User: My target is a two-component system response regulator from Verrucomicrobiota, and my binder is a nanobody. How does the starting design sit on it?

Target: MAHILIIDDDPGVRGVLKAMLERAGYDVAAGGGGVEGLKLAHARRPDLVLLDIEMPGMNGFDVCSLIKTDTALASVPVVIMTGRPIAGVPARAQAVGAVDLLAKPFERDSLLRKVGAYLAGGVAGR

Starting nanobody: QVQLQESGGGLVQAGGSLRLSCAASGITIDSPVMAWYRQTPGKQRERIAIIFNGGDTIYVDSVKGRFTISRDDAKNTMYLQMNSLIPEDTAVYYCNLLLFSGYSRQQFWGRGTQVTVSS

Predicted complex (target, then binder):
């Protein structure tokens, strides 16, 4: 059973994503901020991280960078999520090692297909 | 502007201890994250310990139970207490500070201090 970690400061987004992914058969943990999310990742290494970019203090780019510079977590695929896909965000997401960038709000079937693809490609893609 | 000043490296026998210090100055940002990295010859720089401004810590498995990261807020200084040292701990150790504010971030590195553990 694949283990997915959600890091998002919005409890509504966390709840919707967790419910959606659990109904699809995934084991899901959810953190409400960058510190909590990183602690959860170290406590149980995830197979995929869904990571909100727009968090106060330590944003999603910073969290992704911390994951990718940790030898225990560096191979974990990280997908950055944003409600505001403004200029420069795709380039920054790639620069910090994210495997993809997803816009909120999510369409359920599209999200589940992409999650399945990220898990099948488990290593950083080329 | 933030500046990092490292001290405490050197030569030590296996089983010994060292305490590394990293004094930070110019910190005016509300959520600093401080970390220790090390780099062994022929390998990439590895983050081995991190401490958040709330006091939470994370360690890599190879140092858990032997190394302790801590922070003295009054002195604005981070420490790495290194106990039960083994030759595999030989590396250049770097202090790192990451400051966050929304989408803005600044990263600062120390110059590194050599730790050599003899058998």
């Amino acid at each position: 059973m694949a283990h997915i970690l959600i890091i998002d400061d919005d409890p509504g987004v966390r709840g919707v994503l967790k419910a959606m992914l659990e109904r699809a058969g995934y084991d899901v943990a959810a953190g409400g901020g960058g510190v909590e999310g990183l602690k959860l990742a170290h406590a149980r290494r995830p197979d995929l991280v869904l990571l909100d970019i727009e968090m106060p203090g330590m944003n999603g780019f910073d969290v992704c960078s911390l994951i990718k510079t940790d030898t225990a977590l560096a191979s974990v695929p990280v997908v950055i999520m944003t409600g505001r896909p403004i200029a420069g965000v795709p380039a920054r997401a790639q620069a910090v090692g994210a495997v993809d960038l997803l816009a909120k709000p999510f369409e359920r079937d599209s999200l589940l297909r992409k999650v399945g693809a990220y898990l099948a490609g488990g290593v950083a893609g080329r | 502007q933030v500046q990092l000043q490292e001290s405490g490296g050197g030569l030590v026998q296996a089983g010994g201890s060292l305490r590394l210090s990293c004094a930070a100055s110019g910190i005016t940002i509300d959520s600093p994250v401080m970390a220790w990295y090390r780099q062994t010859p022929g390998k990439q720089r590895e983050r081995i310990a991190i401490i958040f401004n709330g006091g939470d810590t994370i360690y890599v498995d190879s140092v858990k139970g032997r190394f302790t990261i801590s922070r003295d807020d009054a002195k604005n200084t981070m420490y790495l207490q290194m106990n039960s040292l083994i030759p595999e701990d030989t590396a250049v150790y770097y202090c790192n500070l990451l400051l966050f504010s929304g989408y803005s971030r600044q990263q600062f590195w120390g110059r590194g201090t050599q730790v050599t553990v003899s058998s």

Expert: It lies across a mostly helical patch. With each chain numbered sequentially, CDR2 residues F52, D56 and I58 cover target V35, L38, K39, H42 and M58. Framework R47 forms a salt bridge with target D70, and binder I50 and L98 meet target L66. In CDR3, F100 and R105 lie against target D62. All structures and binding effects here are computed, plausible estimates rather than measurements.

User: Does I58T/F100W/Y103H undermine what this first parent does well?

Expert: Yes, it is predicted to undermine binding. In the parent, I58 touches target L38, K39 and H42, F100 touches target G57, M58 and D62, and Y103 meets target E54. The variant cannot be placed reliably, so its contacts are unknown.

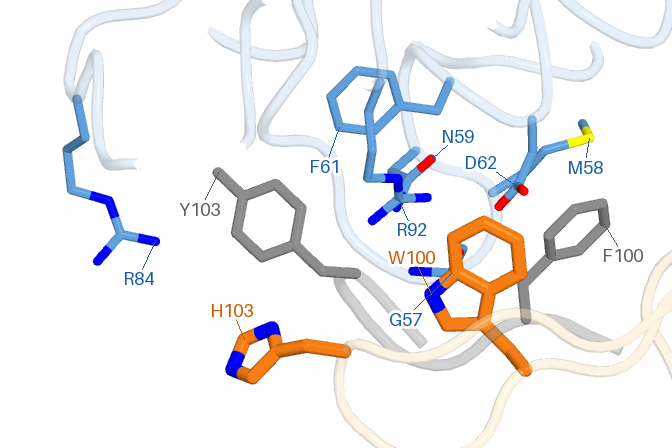
F100W and Y103H near target M58, D62 and R92, with old side chains gray, new ones orange and target residues blue. Here and below, any dashes link polar atoms that lie close in one sampled model; the text follows the consensus of the predictions, so the two can differ.

User: I'm deciding whether to order F52Y/F100M. Does it bind better or worse?

Expert: Worse; predicted binding drops, and no clear placement emerges. Binder F52 rests on target V35, L38 and M58, a greasy patch that may not suit a hydroxyl, though losing the F100 ring could also matter.

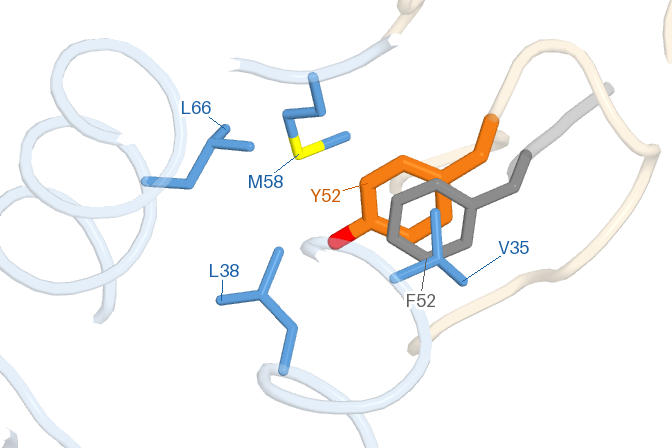
F52Y beside target V35, L38, M58 and L66.

User: Is S101N/S104G/R105I a gain or a loss?

Expert: Seemingly a large gain in modelled binding, making this the parent. Binder R105 pairs with target D62 but sits near the like charge of target R92, whereas I105 lies against target S65 and L66. Less repulsion and more nonpolar contact may outweigh the lost salt bridge. Binder G104 newly grazes target S65 and V96, and position 101 still has no steady contact; the trial cannot divide the credit.

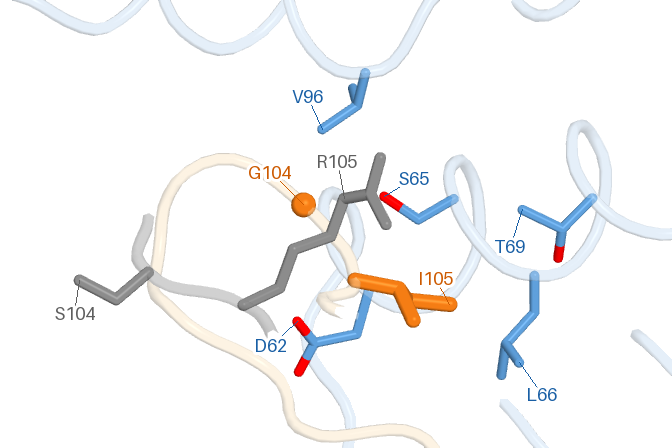
R105I and S104G near target D62, S65, L66 and V96.

User: Assume D56S/I105M is introduced. Is binding predicted to drop?

Expert: Yes, it is predicted to drop sharply, with no dependable pose. Serine cannot keep D56's salt bridge to target K39, and flexible methionine may fit target S65 and L66 less snugly than isoleucine.

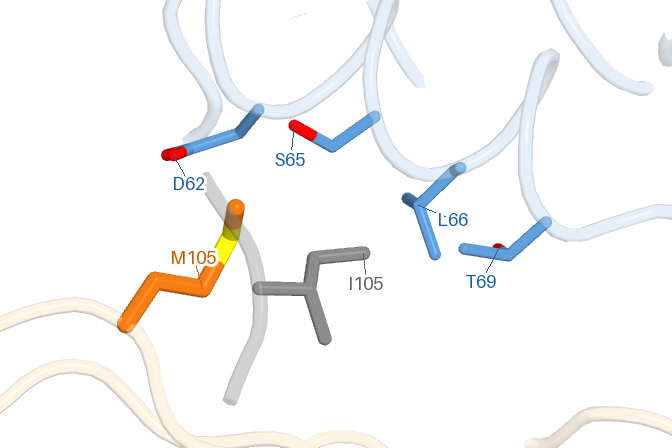
I105M near target S65, L66 and T69.

User: Does D30S/I105Y still hold onto the target as well?

Expert: No, it is expected to hold on far less well. Binder D30 has no steady contact, so suspicion falls on tyrosine crowding I105's place beside target S65 and L66. The variant's position is too uncertain to confirm that.

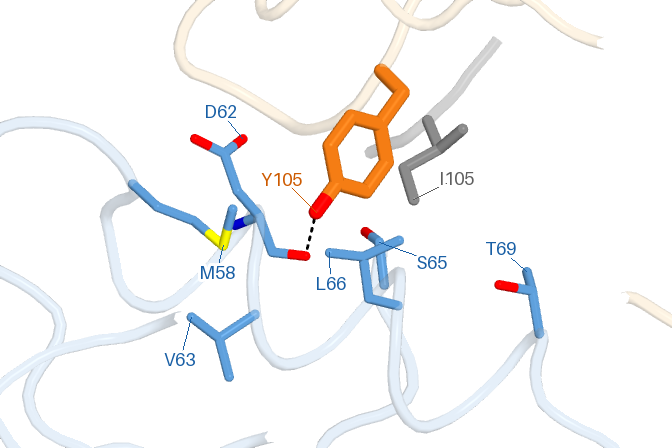
I105Y near target D62, S65 and L66.

User: Can you tell me whether F52W/L98P/F100H damages the interface?

Expert: Yes, predicted binding suffers badly, and the pose is unresolved. All three parent residues touch target L66, L98 only lightly. A larger ring, a backbone-constraining proline and a polar histidine may together disrupt that hydrophobic cluster.

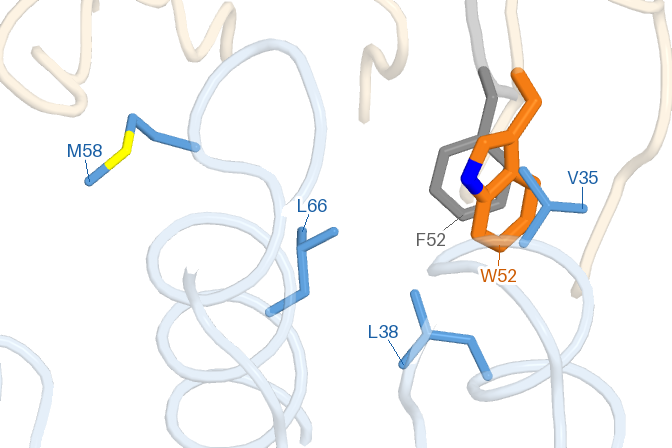
F52W beside target V35, L38, M58 and L66.

User: Does D56M/I58L undermine the parent's strengths?

Expert: Yes, severely, the prediction says. Methionine removes the charge that pairs with target K39, while leucine changes the branching that I58 presents to target L38, K39 and H42. No trustworthy placement shows which matters more.

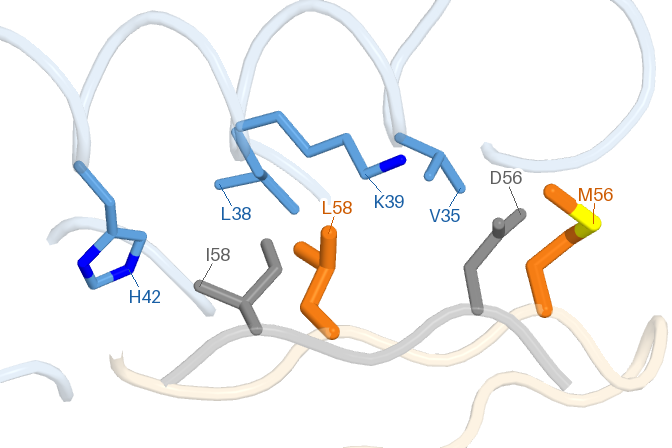
I58L and D56M near target V35, L38, K39 and H42.

User: Would F100Y/Y103D bind better or worse if I ordered it?

Expert: Much worse; computed binding drops, leaving the new contacts uncertain. Parent F100 touches target D62 and L66, and Y103 leans on target R92. Aspartate could in principle pair with that arginine, but it gives up the ring's broad surface.

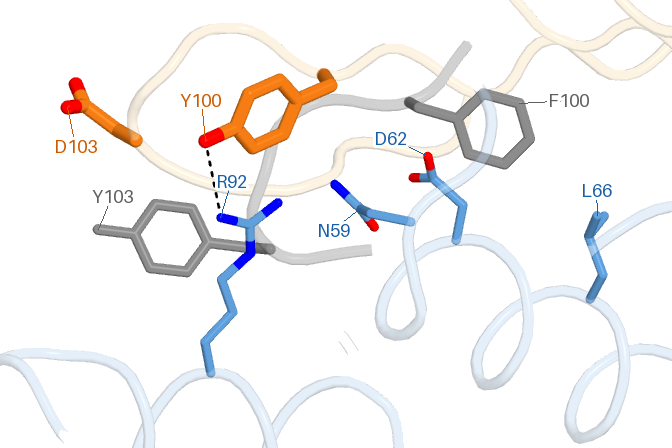
F100Y and Y103D near target D62, L66 and R92.

User: In your view, is Y103F/G104K a gain or a loss?

Expert: Seemingly a large loss in predicted binding, without a settled pose. The ring against target R92 loses its hydroxyl, and lysine replaces a glycine that skims target S65 and V96. Crowding or repulsion from target R92 is plausible.

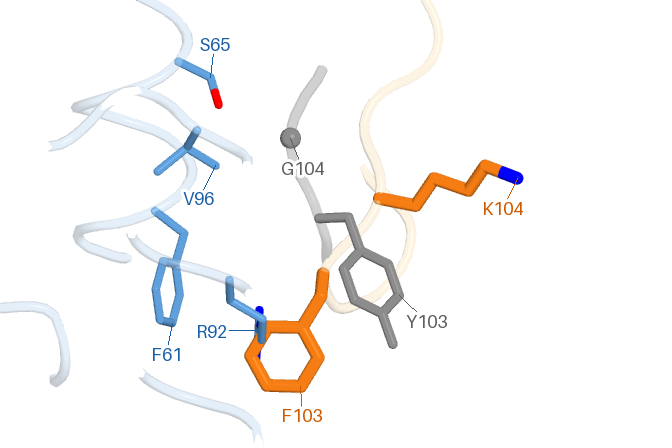
Y103F and G104K near target F61, S65, R92 and V96.

User: Suppose N53S/I105Y is introduced. Does predicted binding fall?

Expert: Yes, it is predicted to fall steeply, and the binder's placement is unclear. Binder N53 makes no steady contact. Both I105Y trials pair it with a replacement outside the contacts, strengthening the inference that tyrosine fits poorly against target S65 and L66.

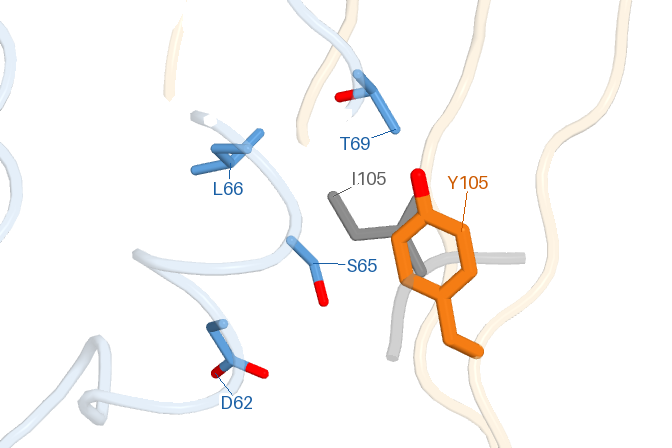
I105Y beside target S65, L66 and T69.

User: Does D56M/F100K hold on as well as the parent?

Expert: No, its modelled hold is far weaker, with no reliable arrangement. The salt bridge to target K39 is removed again. Lysine might seem suited to target D62, but it replaces a ring that also covers nonpolar target L66.

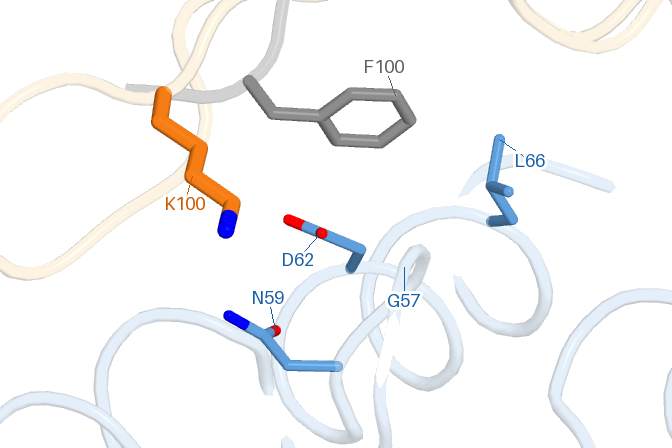
F100K near target N59, D62 and L66.

User: Would F52R/D56E damage the interface?

Expert: Yes, binding is expected to suffer greatly. Arginine brings charge to F52's hydrophobic site, and glutamate, though still acidic, may be too long to pair well with target K39. Both are inferences, since the variant's contacts are unresolved.

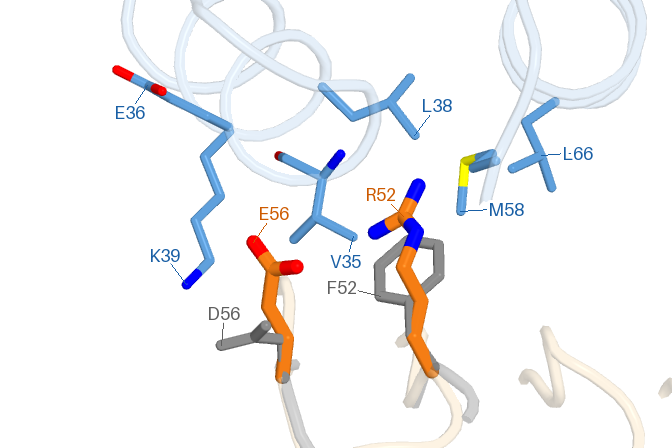
F52R and D56E near target V35, L38, K39 and M58.

User: Does L99R/F100L undermine what the parent does well?

Expert: No, it builds on it with a large predicted gain and becomes the parent. L100 keeps F100's contacts with target D62 and L66 and adds target M58. Binder G102 trades its backbone hydrogen bond to target R92 for bonds to target N59 and D62, and the G104 backbone also bonds to target D62. Leucine may let the loop settle closer, though R99 could contribute despite having, like L99, no steady contact.

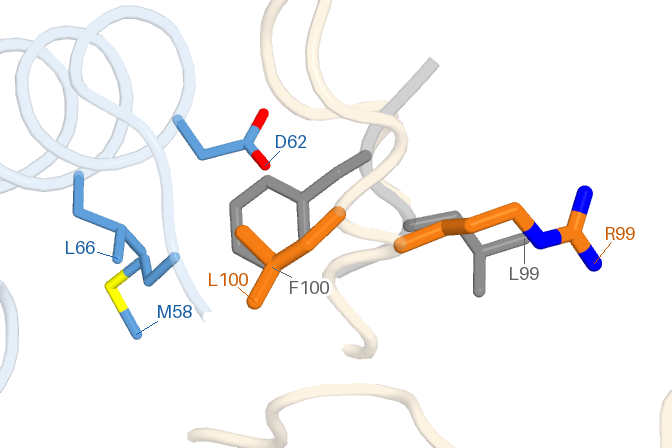
F100L and L99R with target M58, D62 and L66.

User: I'm considering ordering F52A/I105N. Is it better or worse?

Expert: Far worse; predicted binding drops and the pose shifts. A52 only brushes target M58, losing target V35 and L38. N105 hydrogen-bonds to target S65 and V96 but gives up I105's contact with target L66. Other binder residues reach that leucine, yet framework hydrogen bonds from Y37 and R45 to target T69 and T71 disappear. The new polar contacts apparently cannot make up the difference.

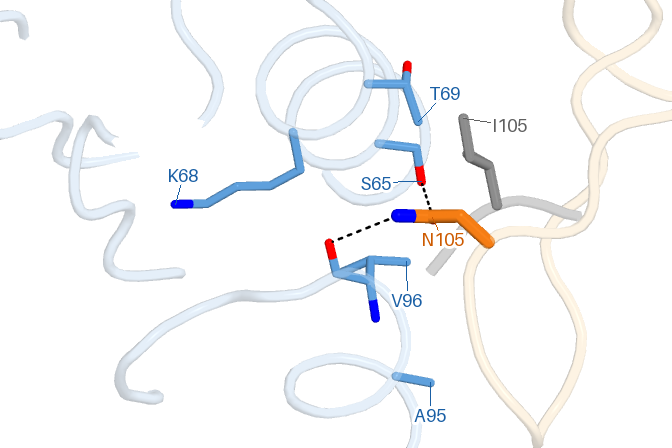
I105N near target S65, T69 and V96.

User: Do you see T57I/Y59P as a gain or a loss?

Expert: Seemingly a large loss, as computed. Binder position 57 grazes target K39 either way, and P59 loses only Y59's faint touch on target H42, which explains little. Proline may distort the strand, with wider effects: D56 loses its packing against target K39, and the backbone bonds from G102 to target N59 and G104 to target D62 vanish.

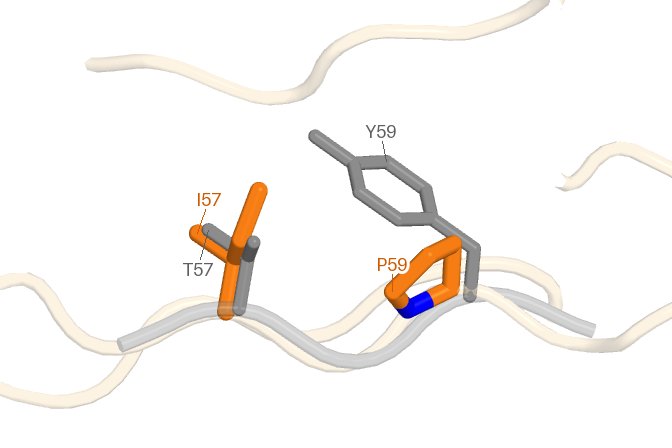
T57I and Y59P, with no target residue close enough to draw.

User: Assume I29F/L98I goes in. Is binding predicted to drop?

Expert: No, it's predicted to rise, and this becomes the parent. L98 only skims target L66 and T69, whereas I98 sits firmly against that leucine. Binder R47 also gains contact with target L66 as L100 loses it, and the N101 backbone bonds to target D62. Position 29 has no steady contact before or after, so L98I is the likelier cause, though it is not isolated.

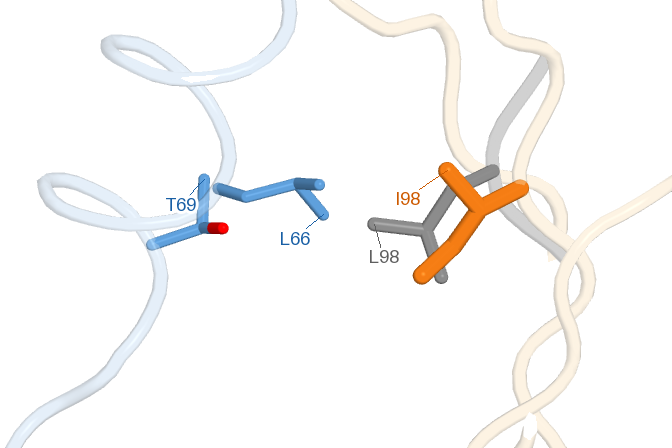
L98I beside target L66 and T69.

User: Does F52L/L100P/N101H still hold on as well?

Expert: No, it is predicted to hold on far less well, with no credible pose. Leucine offers target V35, L38 and M58 less surface than F52. Proline may bend the loop where L100 meets target M58 and D62, disturbing N101's backbone bond too.

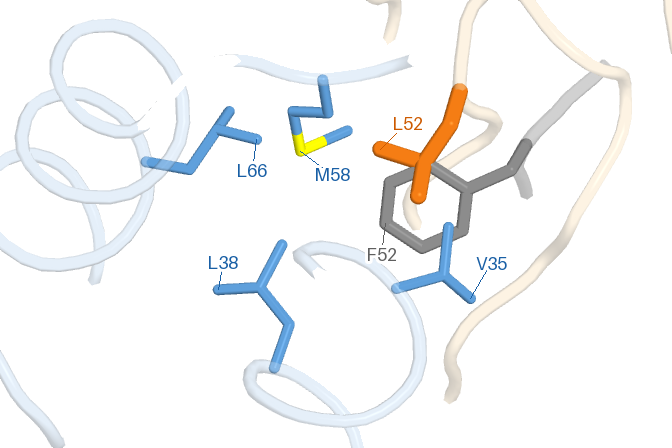
F52L beside target V35, L38, M58 and L66.

User: Which design comes out best, and what does this target want?

Expert: The best carries I29F/L98I/L99R/F100L/S101N/S104G/R105I. It is predicted to bind far better than the start, with a confidently modelled interface.

Its sequence: QVQLQESGGGLVQAGGSLRLSCAASGITFDSPVMAWYRQTPGKQRERIAIIFNGGDTIYVDSVKGRFTISRDDAKNTMYLQMNSLIPEDTAVYYCNLIRLNGYGIQQFWGRGTQVTVSS

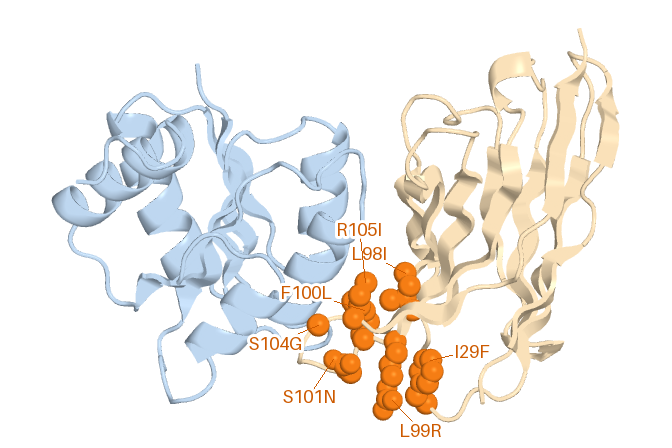
The final complex, with the target pale blue, the binder pale orange and side chains that differ from the start as orange spheres.

The predictions favor keeping the CDR2 contacts: F52's nonpolar ring on target V35, L38 and M58, acidic D56 paired with target K39, and branched I58 against target L38, K39 and H42. They also keep framework Y37, R45 and R47 bonded to the target's T69, T71 and D70, respectively.

In CDR3, they favor branched hydrophobic side chains, with I98 and I105 on target L66 and L100 on target M58. Binder Y103 lies against target R92, while the backbones of N101, G102 and G104 hydrogen-bond to target D62, so that acid appears to need no positive side chain as a partner.

They disfavor variants that replace binder F52 or D56, put tyrosine at 105 or lysine at 104, or add proline at 59, 98 or 100. Because every trial combines replacements, these preferences at single positions remain inferences.